# Substitutions in a minibinder against a Loktanella DUF1737 protein

The target is a DUF1737 domain-containing protein from Loktanella.

Target sequence: MTKIYRLLTEDDTSAFCHKVSDALSKGWELYGTPTYAFDQANGVMRCGQAVTKDISVDYHADMKLGQQ

Starting binder sequence: SMKPLRKALQDLVDWLRSEGVKVKEAKIDAPESFMTPAKEQLAIAGLAILRAFIPEIIEKKGKDLVVFITVEPSEDDGGKDVEVYLFISPKNQ

Predicted complex (target, then binder):
């Protein structure tokens, strides 16, 4: 069983909520609390959320985590 | 420059290797123009979260593992946002 992890990032808008919700609907689980960074160049807050999942597929270099 | 991010990734890799965990791949697969200071800060935070997550896996499965770590643009949004991802699988390969 392979364990995979993604840090999802997005602008601090409803798009972040949709990105996280989409991952949850695909069987990802939240790991920890959100993190934040201010994007000074664009004047916007950005958010991060770690998610994890167990998969039965062995790693290969062309794997796409968004498709798992 | 991505010096803080490269150092954070190298520190994580060094730690994994000192624990006896095989790191088969660790890379930043993104151009410097993609890596704004905010993206870099979030990616570094993501690596710090990984540093906390991996010991949980070692405790359950031991250190006979192979690790791949990548920092890259997200597929889900056409490469707009940064992602940090990790694969951990059994060593037998």
């Amino acid at each position: 069983m392979t364990k995979i992890y993604r840090l999802l990032t997005e602008d601090d808008t409803s798009a972040f909520c949709h990105k996280v919700s989409d991952a949850l609907s695909k069987g990802w689980e939240l790991y920890g609390t959100p993190t934040y960074a201010f994007d000074q160049a664009n004047g916007v807050m950005r958010c991060g959320q770690a998610v994890t999942k167990d998969i039965s597929v062995d790693y290969h270099a062309d794997m796409k985590l968004g498709q798992q | 420059s991505m010096k803080p991010l490269r150092k954070a990734l190298q520190d994580l890799v060094d730690w994994l290797r000192s624990e006896g965990v095989k790191v088969k791949e660790a890379k930043i697969d993104a151009p410097e123009s993609f890596m704004t200071p905010a993206k870099e800060q979030l990616a570094i935070a993501g690596l710090a979260i990984l540093r906390a997550f991996i010991p949980e896996i070692i405790e359950k499965k031991g250190k006979d593992l192979v690790v791949f770590i990548t920092v890259e643009p997200s597929e889900d949004d056409g490469g707009k946002d940064v992602e940090v991802y990790l694969f951990i699988s059994p060593k037998n390969q």

All structures and binding effects described here are computed predictions, not experimental measurements.

## 1. F68V/F87V

Both binder phenylalanines, on strands 2 and 3, rest against target Y59, and F87 also reaches T2, I4, M63 and L65. Mutant F68V/F87V shows enhanced predicted binding and becomes the parent, the design that subsequent substitutions build on.

V68 keeps target Y59, while V87 keeps I4, Y59 and L65. Valine favors strands and may fit this patch more comfortably, though this design alone cannot apportion the credit.

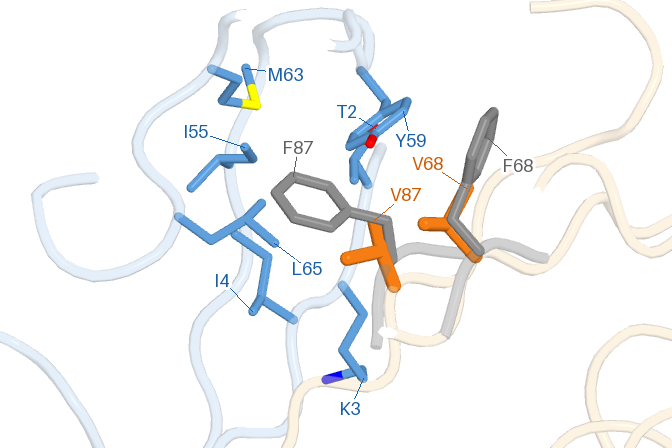
F68V/F87V, with old side chains in gray, new ones in orange, and target residues including I4, Y59 and L65 in blue. These views use one predicted model apiece and draw its polar contacts as dashes; the discussion ignores those that don't recur across predictions.

## 2. E25D/D76A

Binder E25, on strand 1, hydrogen-bonds to target Y59. Binder loop residue D76 forms a salt bridge with target R6 but lies near the like-charged D22. After E25D/D76A, the predicted affinity is about the same, so the parent stays.

D25 has no lasting contact, and A76 only grazes R6. The old interactions seem dispensable, or their loss is offset, perhaps by a new hydrogen bond from binder E75 to target Q67.

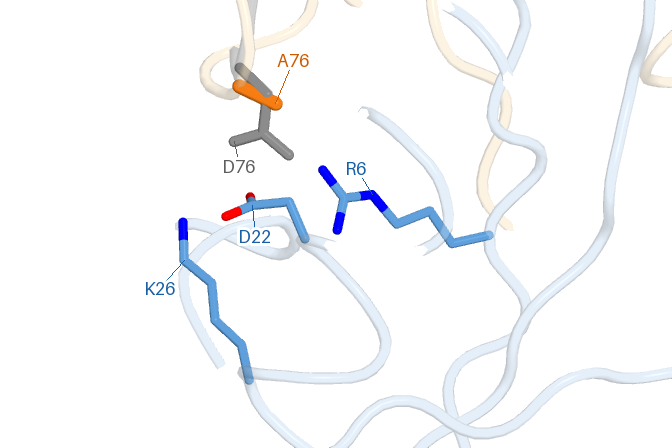
D76A beside target R6, D22 and K26.

## 3. D81V

Binder loop residue D81 lies against target T9 and E10, close to the latter's negative charge, and forms salt bridges with K19 and R46. What D81V produces is far weaker predicted binding.

The model cannot place this variant reliably, so there are no new contacts to interpret. A nonpolar side chain plausibly suits such charged surroundings poorly.

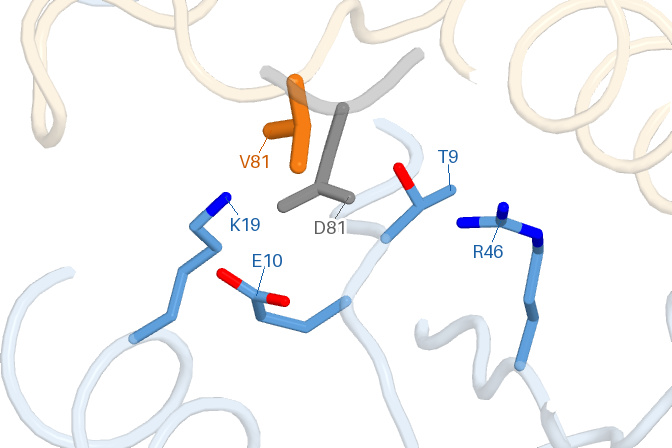
D81V with target T9, E10, K19 and R46.

## 4. Q93V

The binder's C-terminal Q93 hydrogen-bonds to the backbone of target M1. The takeaway for Q93V is that predicted binding deteriorates.

V93 merely brushes target D58. Its side chain cannot hydrogen-bond, which may explain the decline despite contacts gained along binder helix 2.

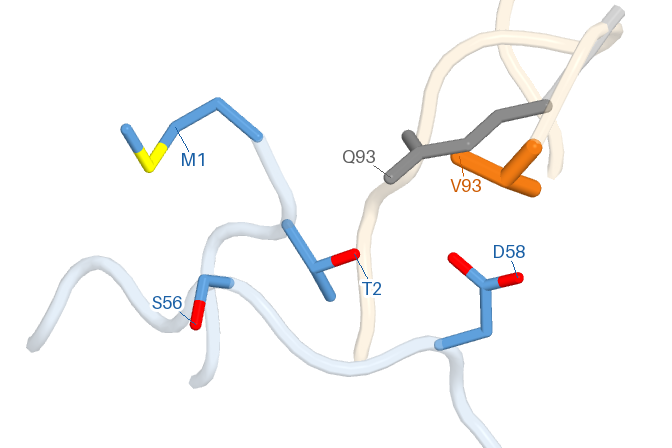
Q93V near target M1, T2 and D58.

## 5. D81N

The parent still has D81, paired with target K19 and R46 and pressed near the acidic E10. With D81N introduced, the computed affinity rises, and this design becomes the parent.

N81 stays against target T9 and E10 and trades the salt bridges for hydrogen bonds to E10 and R46. The neutral amide probably relieves repulsion from E10 while keeping the polarity that valine lacks.

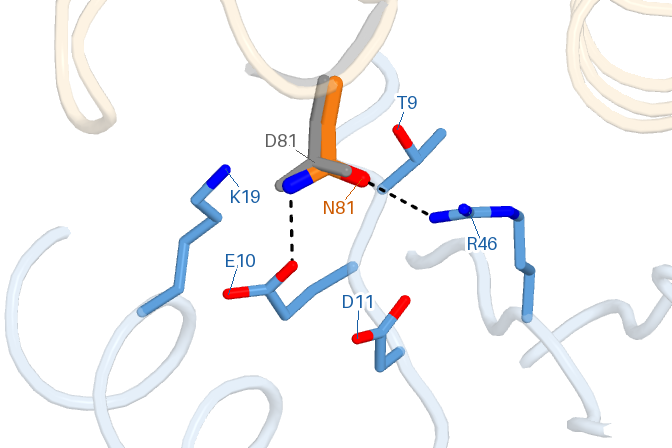
D81N among target T9, E10, D11, K19 and R46.

## 6. N81D/V87I

Binder N81 hydrogen-bonds to target E10 and R46, while binder V87 sits against target I4, Y59 and L65. Mutant N81D/V87I shows greatly diminished binding in the model.

D81 recovers its salt bridges but faces the negative charges of target E10 and D11. I87 touches the same residues as valine. Undoing design 5 likely explains part of the drop. The larger isoleucine may add to it, but is not tested alone.

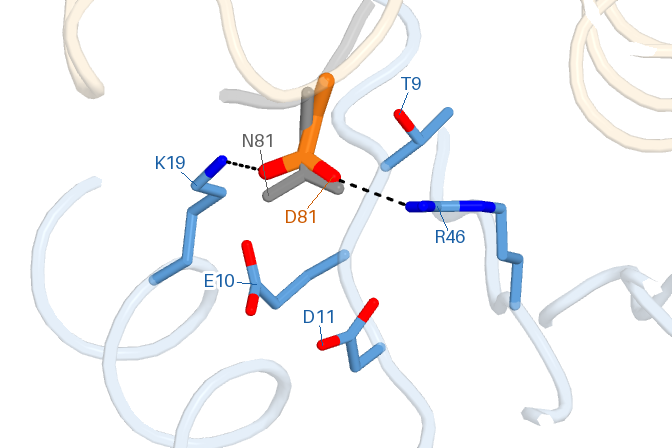
N81D with target E10, D11, K19 and R46.

## 7. G46I

In the parent, G46 on helix 2 makes only glancing contact with target L7. After G46I, the predicted affinity is much lower.

I46 presses against target L7 and T9. Added contact need not be favorable: glycine probably lets the helix approach the target's strand closely, and a bulky branched side chain may force it to shift.

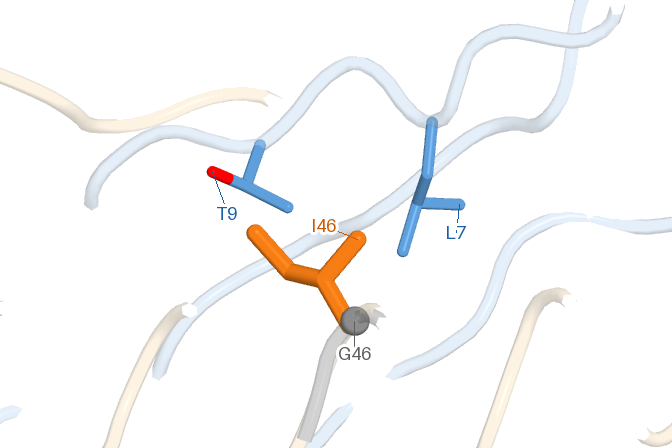
G46I beside target L7 and T9, with the old binder superimposed on the new pose.

## 8. D77E

Binder loop residue D77 forms a salt bridge with target K19 and lies near E10. What D77E produces in the model is weaker binding.

E77 finds no stable partner, and binder D76 switches from target R6 to K19. Since the charge is unchanged, the extra side-chain length seems to upset the loop's pairing.

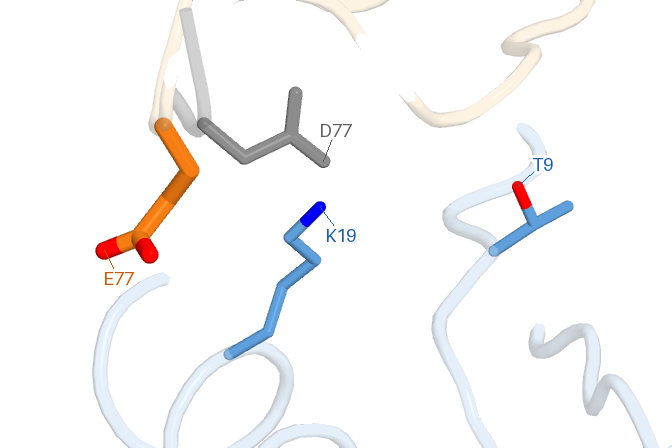
D77E near target T9 and K19.

## 9. E83F

Binder E83, on strand 3, makes a salt bridge with target R6. For E83F, the takeaway is that computed binding deteriorates.

F83 lies against R6 but cannot balance its charge. That loss probably outweighs the contacts gained elsewhere, at target A37 and D39.

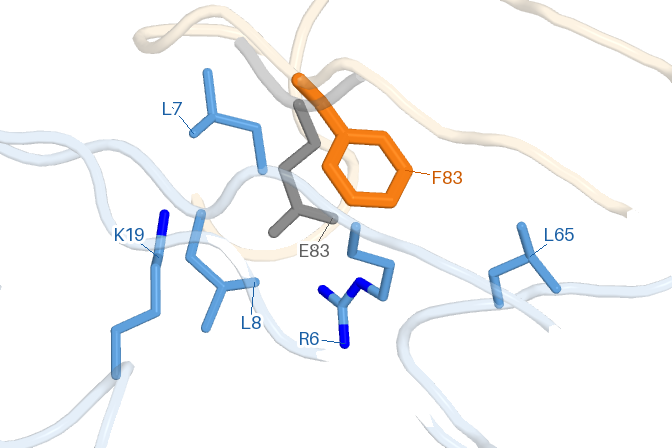
E83F with target R6, L7 and L8.

## 10. E25W

Binder E25 offers a hydrogen bond from strand 1 to target Y59. With E25W introduced, the predicted affinity holds roughly steady, and the parent is retained.

W25 settles against target Y59 and A61, exchanging a polar contact for nonpolar ones. Together with design 2, this suggests a tolerant position.

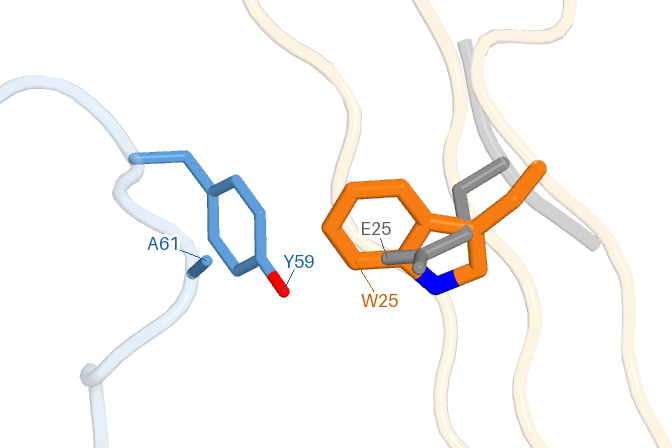
E25W beside target Y59 and A61.

## 11. V87F

Binder V87, on strand 3, contacts target I4, Y59 and L65. Mutant V87F has diminished predicted binding.

The restored ring again reaches target T2 and M63, so wider contact does not account for the result, and crowding is one possibility. Because V68 stays in place, this comparison shows that valine at 87 is favored in its own right.

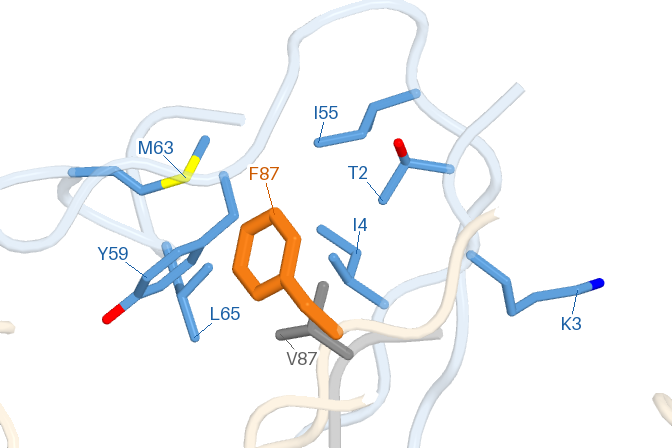
V87F among target T2, I4, Y59, M63 and L65.

## 12. F53L

Binder F53, on helix 2, leans on target Y5 and Y31. After F53L, the modelled affinity is lower.

L53 touches both tyrosines too, so its contacts offer no clear explanation. The shorter, branched side chain may cover this surface less well.

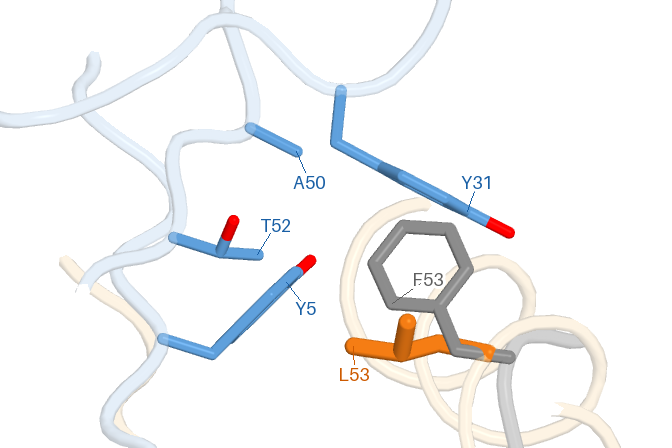
F53L with target Y5, Y31, A50 and T52.

## 13. L86G

Binder L86, on strand 3, pairs with the backbone of target Y5 and also rests its side chain on that residue. What L86G produces is tighter predicted binding, making this design the parent.

G86 keeps the backbone hydrogen bond, while binder T36 and A38 gain contacts with target D39 and A37, respectively. Glycine is usually costly in a strand, but removing leucine may give neighboring groups room to settle. Binder Y85 loses some contacts, as it does in several less favorable designs, so those losses say little about the outcome.

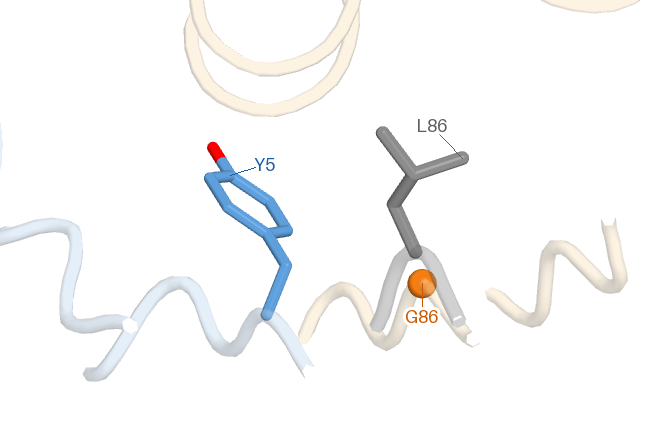
L86G beside target Y5.

## 14. L42S/I57T

On binder helix 2, L42 nestles among target T9, T35, Y36, A37, R46 and C47, while I57 lies against target K3. The takeaway for L42S/I57T is that predicted binding deteriorates sharply.

Both smaller, polar replacements hardly reach the target, and the contacts just gained by binder T36 and A38 disappear. Emptying the leucine's broad site is a plausible cause, but the two substitutions are not separated.

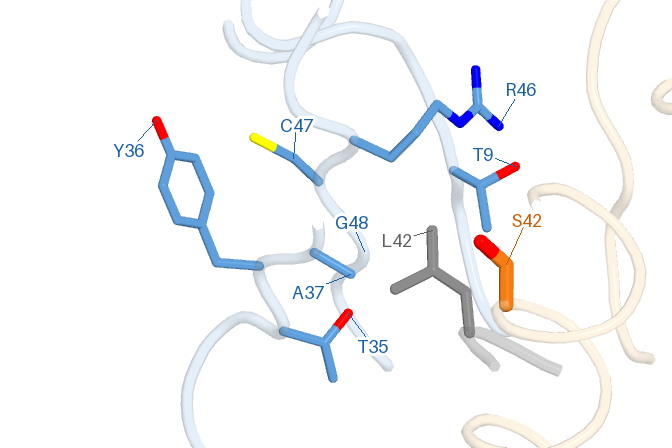
L42S with target T9, T35, Y36, A37, R46 and C47.

## 15. L50V

Binder L50, also on helix 2, sits against target Y5. With L50V introduced, the expected affinity falls.

V50 still touches Y5, but binder F53 loses that tyrosine and binder A52 loses its backbone hydrogen bond to target Y31. Valine is shorter and less suited to helices, so it may disturb how this one sits.

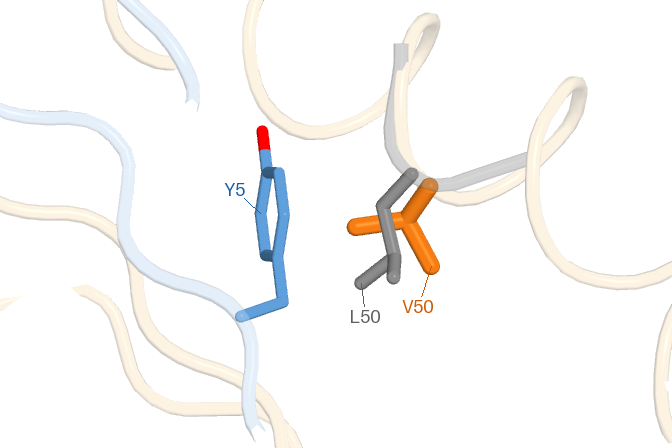
L50V next to target Y5.

## 16. F53K

In the current parent, F53 contacts target K3, Y5, Y31 and T52. Mutant F53K shows roughly preserved binding in the model, and the parent stays.

K53 lies along target K3 and Y31, despite sharing the former's positive charge. Its long, flexible chain may replace part of the ring's contact in a way leucine cannot, although the two are tested in different parents.

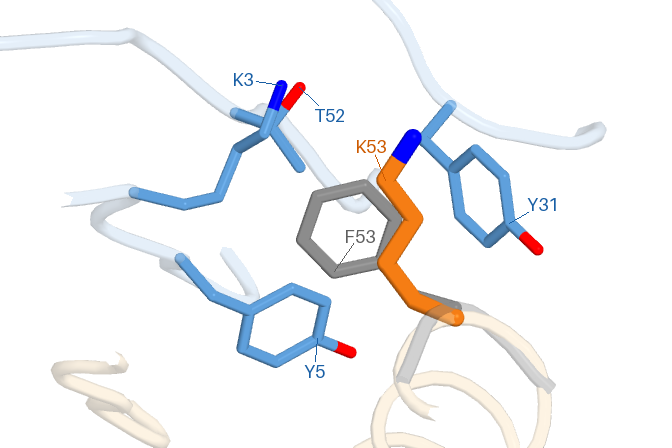
F53K with target K3, Y5, Y31 and T52.

## The best design and what the target wants

Design 13 is the best overall. It carries F68V/D81N/L86G/F87V and is predicted to bind far better than the start.

Final binder sequence: SMKPLRKALQDLVDWLRSEGVKVKEAKIDAPESFMTPAKEQLAIAGLAILRAFIPEIIEKKGKDLVVVITVEPSEDDGGKNVEVYGVISPKNQ

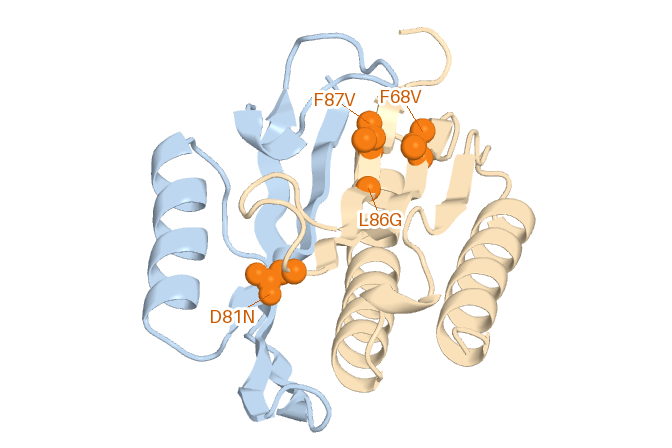
The final complex, with the target in pale blue, the binder in pale orange, and side chains that differ from the start as orange spheres.

The predictions favor a binder whose strand 3 pairs with the target backbone, joining binder positions 84, 86 and 88 to target L7, Y5 and K3. Small residues do well here: glycine over leucine at 86, and valine over phenylalanine at 87.

On binder helix 2, they favor glycine at 46 and leucine at 50, along with keeping the nonpolar pair L42 and I57. Position 53 accepts phenylalanine or lysine, while leucine fares worse. Position 25, on strand 1, appears permissive.

Around the target's charged R6, E10, K19 and R46, the preferred binder residues are a neutral, polar asparagine at 81, a short aspartate at 77 and glutamate at 83. The predictions argue against bulk at 46, against aspartate or especially valine at 81, and against trading the polar contacts of 83 or 93 for nonpolar side chains.